The starting design was a 67-residue minibinder, modelled against a protein tyrosine phosphatase from Piloderma croceum.

Target sequence: MDEDYFERRNLRIACTQKSSWEDFLPQASEILPRLYLSDMYTATNLITLSRLGITHVVSVVMDPWYRYPSDIQHMCLPIHDHPTSNIGDYLDSCIAWIRNALDKDENSRVMVHCMWGMSRSASVVIAYMMATQRMTLLKSLMYVKGKRRIVRPNRGFLGQLICYETKLNSRERLEGKVAVMAC

Starting binder sequence: MKLIDYFKGVELDESDRKFVEEISRKQEKEFQKLIKKYNLTPKEAKFIAQGLLKLFRYEKDFKEFFK

Structure prediction before any mutation:
Amino acid sequence: MDEDYFERRNLRIACTQKSSWEDFLPQASEILPRLYLSDMYTATNLITLSRLGITHVVSVVMDPWYRYPSDIQHMCLPIHDHPTSNIGDYLDSCIAWIRNALDKDENSRVMVHCMWGMSRSASVVIAYMMATQRMTLLKSLMYVKGKRRIVRPNRGFLGQLICYETKLNSRERLEGKVAVMAC
Amino acid sequence: MKLIDYFKGVELDESDRKFVEEISRKQEKEFQKLIKKYNLTPKEAKFIAQGLLKLFRYEKDFKEFFK
């Protein structure tokens, strides 16, 4: 059996699950403790950010026009929501930035957003899940969709997330070899 | 403000236009109930309406990606 075929089929099934009108309400979704996924309306509402205690924002939009107060750390990934856009090359640096924020200070709270919180920002959070929780792409996608129903990376981003999963698995295998050799 | 009005100025291909017309005809009451229930501003209502179109476009694309 072709494992890649079954994973791709299951990813398609996950991405075609139904959504309701209420799933598109401007809102922040807490995916992991202190890590949020949202739309742009929520992410540019300073009252909401203050209420949630957000200290760090990742904006995954091509033309980030909004500027945050100096007490909010801001990373911008200039990416269109299009299958040909390159998100994969940004994943390691973006995940490291998020991880550093959350690890250095237990009071840090990170929001990752794009326009709708469906595809671009969702892809970043799914990749973060894979890298930090040692979860497969399918499990990570399903977990994030369970917290935010509208999550649906575009087909190009899904392909890049598959590549990223392979990259992470290769790192884990090599790290295991180094540990064994040191013993 | 009716559901179809939130798509004014949006570029729609033939399948998009059919989708927008269908949801505008069939789901107007549910959409208005949502606006009232959550006291949505026109910008929030527009965001939600256009979000469904984005989902429709993605579902069309996914049919071709996964055999």

All the complexes described here were computer models, and every binding outcome was a prediction drawn from them, with nothing measured.

The binder gathered L3 from its first helix, Q27, F31 and L34 from its second, and I48 and L52 from its third around the target's W21. The third helix ran on across the target, laying F47 near Y41 and W116, K54 and Y58 beside D81 and M118, and D61 and F62 against R155. Each mutant was built on the template, meaning the best design so far, and compared with it. Swaps always refer to binder residues.

For Y58->E, the predicted binding verdict was neutral. The tyrosine, in the third helix, had hydrogen bonded to the target's D81 and rested against M118, R152 and N154. Glutamate kept only the contact with N154 and brought a negative charge close to D81. That would ordinarily be a liability, and the contacts did not explain why it was tolerated. The template stayed as it was.

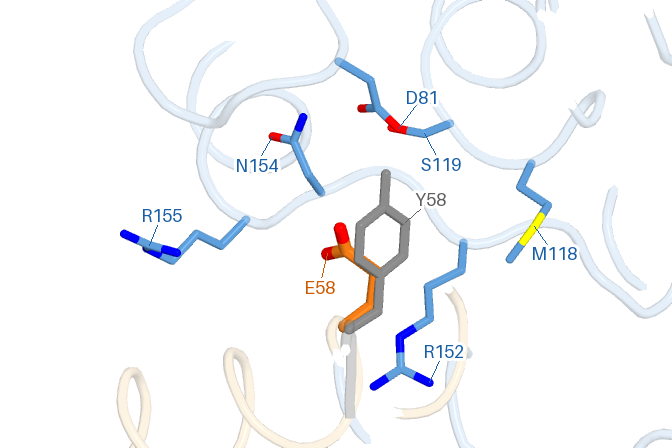
Y58->E near the target's D81, M118, R152 and N154, with the old side chain in gray, the new one in orange and target residues in blue. Here and below, any dashes link polar atoms that lie close in one sampled model; only those that persist from model to model count as bonds in the text.

With F66->L, the computed affinity held steady. Near the end of the third helix, phenylalanine had lain against the target's R8 and R12, whereas leucine met R9. The binder's Y58 also lost touch with the target's M118. Arginine has a hydrocarbon stretch below its charged tip, which may have suited either nonpolar residue. The swap was not kept.

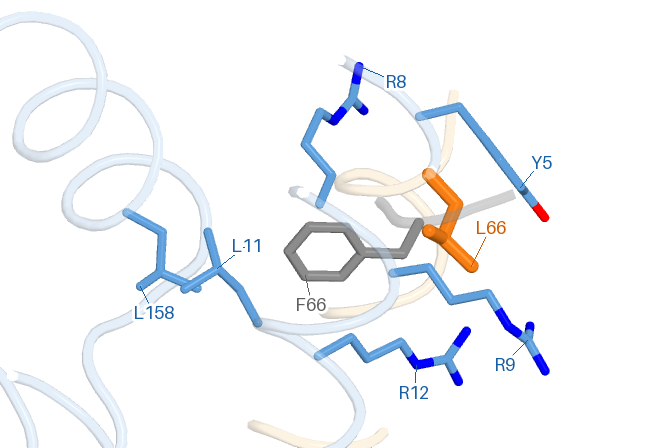
F66->L beside the target's R8, R9 and R12.

G51->P was predicted to be an affinity-neutral change. Glycine, midway along the third helix, had only grazed the target's F24 and W116, while proline nestled against both and reached M118. The binder shifted, so that its F65 gained a backbone hydrogen bond with the target's S19, but its I48 left the target's L25 and P26. Proline tends to bend a helix, and the gains and losses may have cancelled. The template kept glycine.

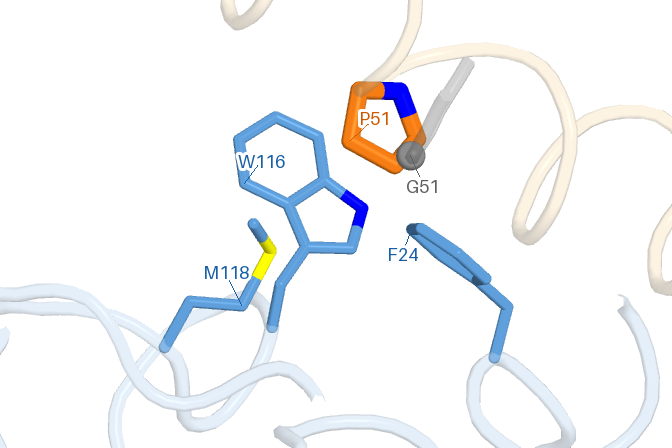
G51->P among the target's F24, W116 and M118.

The A49->S mutant was expected to bind about as strongly as the template and did not replace it. Both alanine and serine at this third-helix position merely brushed the target's W21, so the added hydroxyl probably had little to do. Some contacts elsewhere dropped out, including the hydrogen bond from the binder's Y38 to the target's E22, without evident cost.

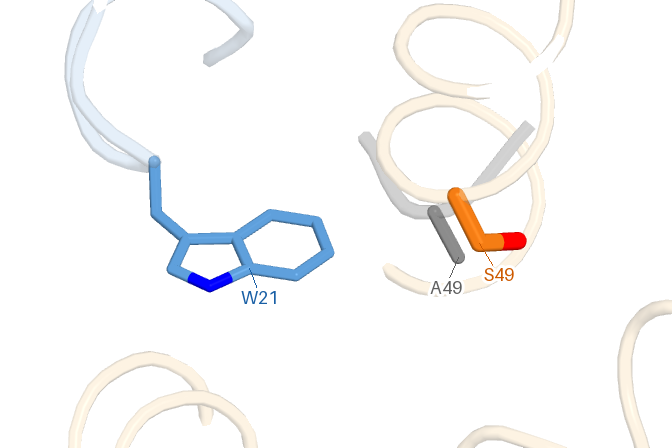
A49->S next to the target's W21.

For Q27->L together with K54->W, the modelled verdict was strongly unfavorable. The binder's Q27 had hydrogen bonded to the target's W21, and its K54 had formed a salt bridge with D81 while lying along W116 and M118. Leucine cannot make that hydrogen bond, and tryptophan is bulky and uncharged. The mutant could not be placed reliably, so its contacts were unknown and neither swap could be singled out. Both were discarded.

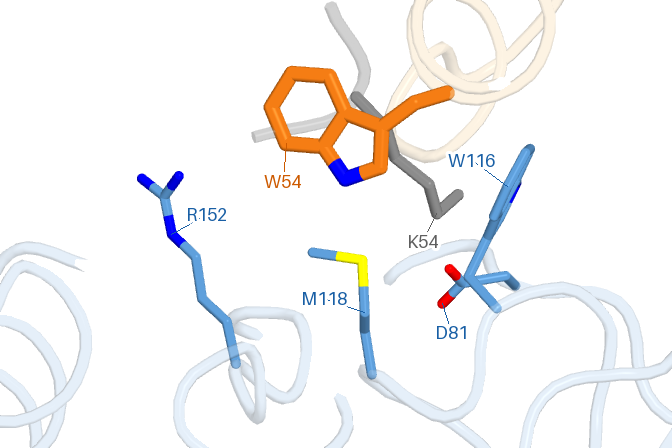
K54->W with the target's D81, W116, M118 and R152.

With F62->Y, the predicted affinity improved greatly. Phenylalanine, late in the third helix, had sat among the target's C15, R152, R155 and L158. Tyrosine kept the contacts with C15 and L158, and both touched P153 and hydrogen bonded to its backbone. The likely lesson was that a hydroxyl can anchor a ring when a backbone partner lies within reach. The binder's E59 also met the target's T16, although its K37 and Y38 lost their polar links to the target's E22. This mutant became the template.

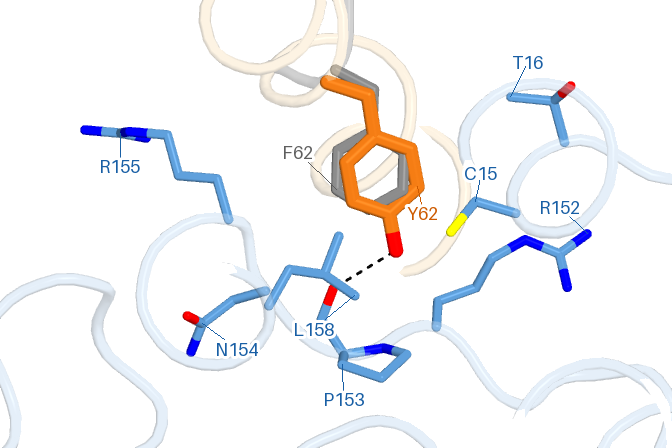
F62->Y amid the target's C15, P153, R155 and L158.

D61->E was computed to be an affinity-reducing change. The neighboring aspartate had formed a salt bridge with the target's R155. Glutamate still touched that arginine, but hydrogen bonded to its backbone and no longer paired with its charge. One extra methylene apparently put the carboxylate in a less useful place, a reminder that conserving charge need not conserve geometry. Aspartate was retained.

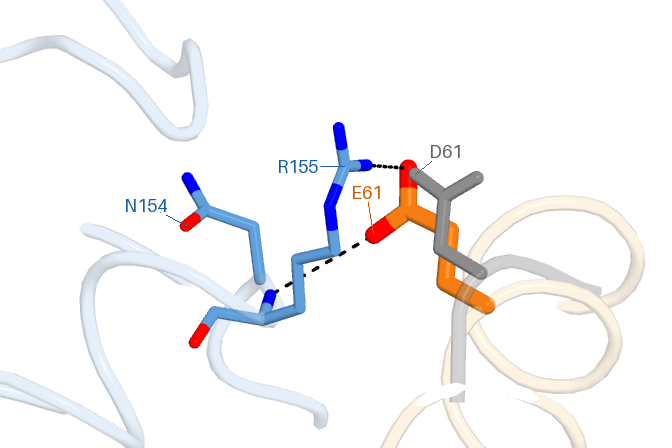
D61->E beside the target's N154 and R155.

The mutant carrying K43->V and I48->F was predicted to bind far more weakly than the template, and was dropped. Early in the third helix, K43 had leaned on the target's Y41, and I48 had fitted against W21, F24 and L25. No dependable arrangement emerged for the new complex. A rigid phenyl ring may have crowded the space that isoleucine filled, but valine, which is short and a poor helix former, could also have contributed.

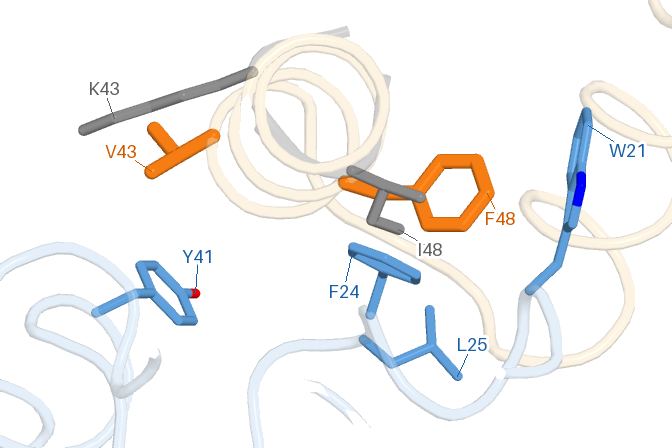
I48->F and K43->V with the target's W21, F24, L25 and Y41.

For F47->M, the predicted verdict was unfavorable. This third-helix phenylalanine had touched the target's P26, D39, Y41, M115 and W116. Methionine lost M115 but kept the rest, and showed a hydrogen bond with W116 involving backbone. A broad, flat ring probably filled this aromatic-lined site better than a thin, flexible chain. Phenylalanine stayed.

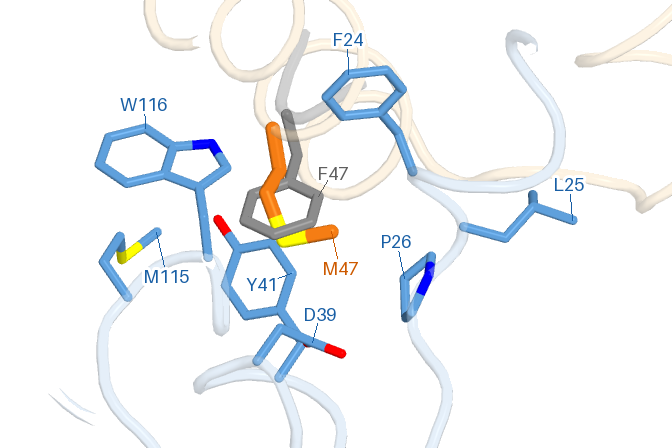
F47->M among the target's P26, D39, Y41, M115 and W116.

With L55->F and E59->P, both in the third helix, the modelled affinity declined. Phenylalanine preserved leucine's contacts with the target's F24, M118 and R152, adding I150 and a backbone hydrogen bond with R152. Proline touched the target's T16 and R152 but gave up glutamate's salt bridge to the latter. The lost charge pair or strain in the helix may have outweighed the added packing, though the swaps were not tested apart. Neither was kept.

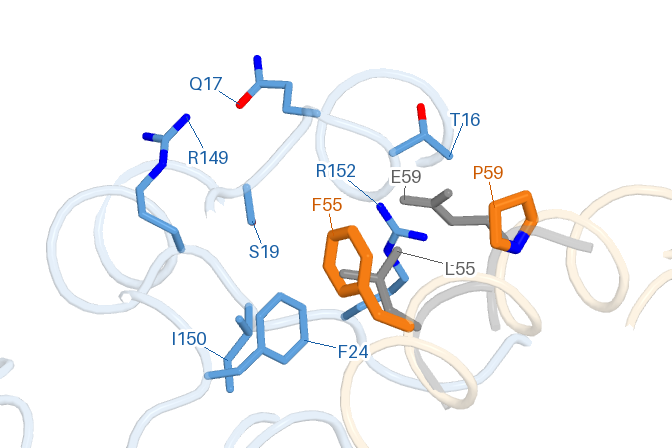
L55->F and E59->P near the target's T16, F24, I150 and R152.

The pairing of L34->G and L40->D was predicted to be a sharply affinity-reducing change. L34, in the second helix, had covered the target's W21 and E22, while L40, in the following loop, had met the target's L25. The mutant had no trustworthy binding position. Glycine removes a side chain and loosens a helix, and aspartate sets a charge where a greasy contact had been, so either could have done the damage. Both leucines remained.

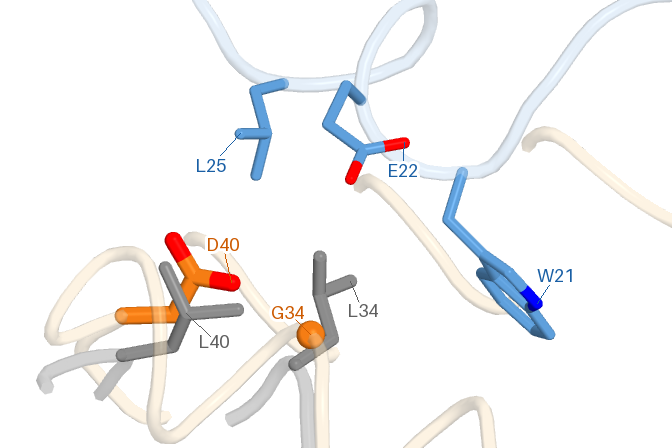
L34->G and L40->D with the target's W21, E22 and L25.

The mutant with L40->I and K54->N was expected to bind more weakly than the template, and was set aside. Isoleucine maintained the loop's contact with the target's L25. Asparagine still touched the target's W116 and M118, but being short and neutral it formed no salt bridge with D81. That loss was the more visible explanation, although the isoleucine could not be cleared.

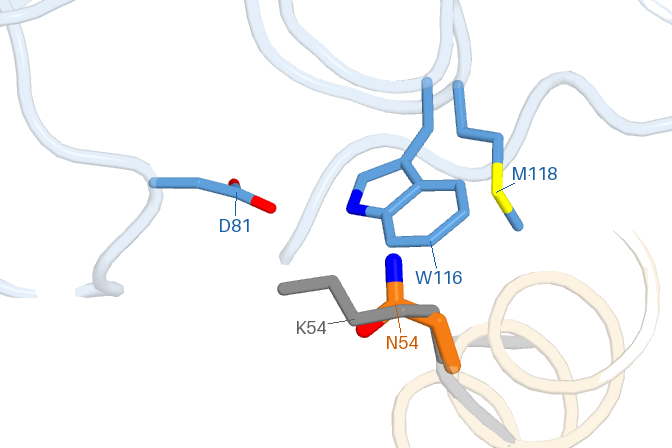
K54->N beside the target's D81, W116 and M118.

For K43->E with Y58->I, the computed verdict was favorable. Glutamate made only glancing contact with the target's Y41, where lysine had rested. Isoleucine gave up tyrosine's hydrogen bond to the target's D81 and its contacts with S119 and N154, keeping M118 and R152. The binder's L55 now reached the target's I150. A compact nonpolar residue may have let the helix settle, but neither swap could be credited alone. Both joined Y62 in the new template.

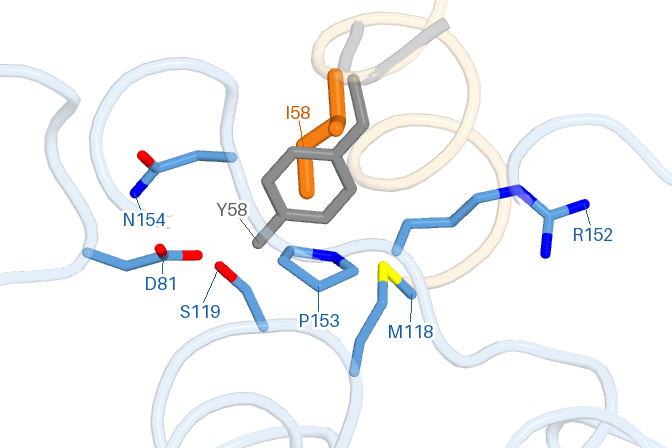
Y58->I near the target's D81, M118, R152 and N154.

With L34->F and K54->R, the predicted affinity was essentially unchanged. Phenylalanine kept leucine's contacts with the target's W21 and E22 and extended to L25, which the binder's L40 no longer touched. Arginine preserved lysine's packing and its salt bridge to the target's D81, adding a hydrogen bond to that residue's backbone. Each swap seemed to do much the same job as its predecessor, and the template stood.

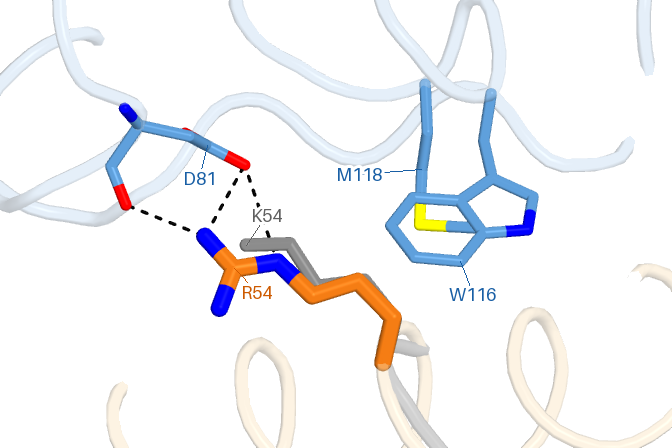
K54->R with the target's D81, W116 and M118.

Q27->Y was modelled as an affinity-reducing change. In the second helix, tyrosine lay against the target's W21 but lost glutamine's hydrogen bond to it. The binder's Y62 gained contact with the target's R155, while its L3, I48 and L55 lost the target's W21, P26 and I150, respectively. The larger ring seemingly disturbed the fit as well as removing a polar link. Glutamine was retained.

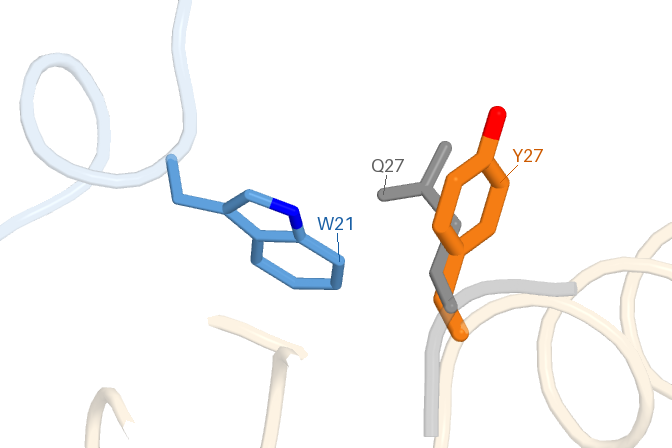
Q27->Y next to the target's W21.

The mutant combining Q27->Y with E43->R was predicted to bind more weakly than the template. Arginine restored packing against the target's Y41, which glutamate had only skimmed. Tyrosine again replaced the hydrogen bond to the target's W21 with simple contact, and the same changes followed elsewhere. Since Q27->Y alone had been unfavorable, it probably accounted for this result, and arginine did not rescue it. Neither swap was adopted.

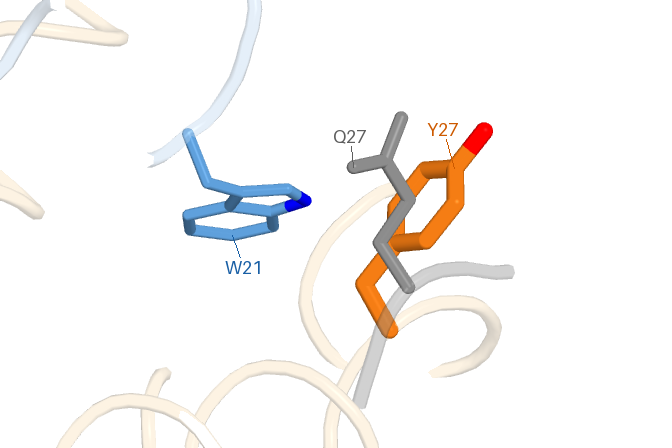
Q27->Y, from the mutant also carrying E43->R, beside the target's W21.

For K67->Q, the predicted verdict was neutral. The binder's terminal lysine had scarcely reached the target's R8, and glutamine had no lasting contact with the target. This position probably lay too far out to matter, and the template was unchanged.

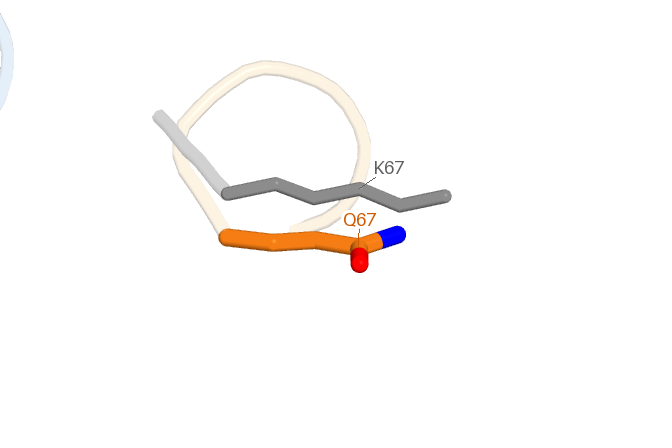
K67->Q, with no target residue near enough to be drawn.

The best design overall therefore carried F62->Y, K43->E and Y58->I. It was predicted to bind far better than the starting design, and its interface was modelled with confidence.

Final binder sequence: MKLIDYFKGVELDESDRKFVEEISRKQEKEFQKLIKKYNLTPEEAKFIAQGLLKLFRIEKDYKEFFK

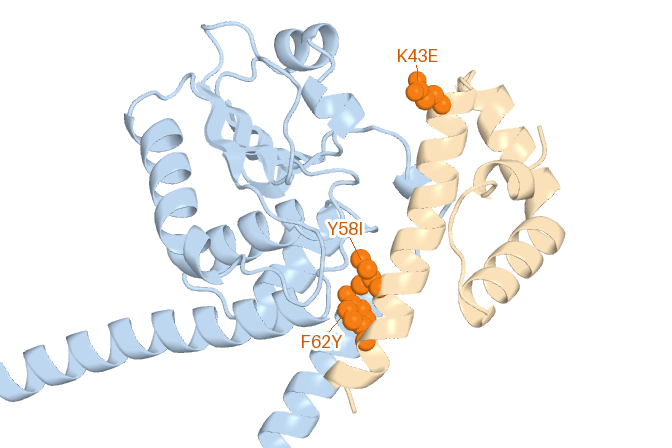
The whole final complex, with the target in pale blue, the binder in pale orange and the side chains that differ from the start as orange spheres.

Taken together, the predictions favored a long nonpolar face held by a few well-placed polar links. Around the target's W21, F24 and L25, they favored hydrophobic binder residues at 31, 34, 40, 48 and 52, with glutamine at 27 to hydrogen bond to W21. Along the binder's third helix, they favored phenylalanine at 47 against the target's Y41 and W116, leucine at 55 near F24 and M118, and above all tyrosine at 62 to reach the backbone of P153. Isoleucine at 58 was favored in company with glutamate at 43.

The favored charges were lysine or arginine at binder position 54 for the target's D81, glutamate at 59 for R152, and specifically aspartate at 61 for R155. Binder positions 49, 51, 66 and 67 tolerated the swaps tried there. The predictions argued against tyrosine at 27, methionine at 47 and glutamate at 61. On the less certain evidence of paired swaps, they also warned against an uncharged residue at 54, extra bulk at 48, proline at 59, and removing the nonpolar side chains at 34 and 40.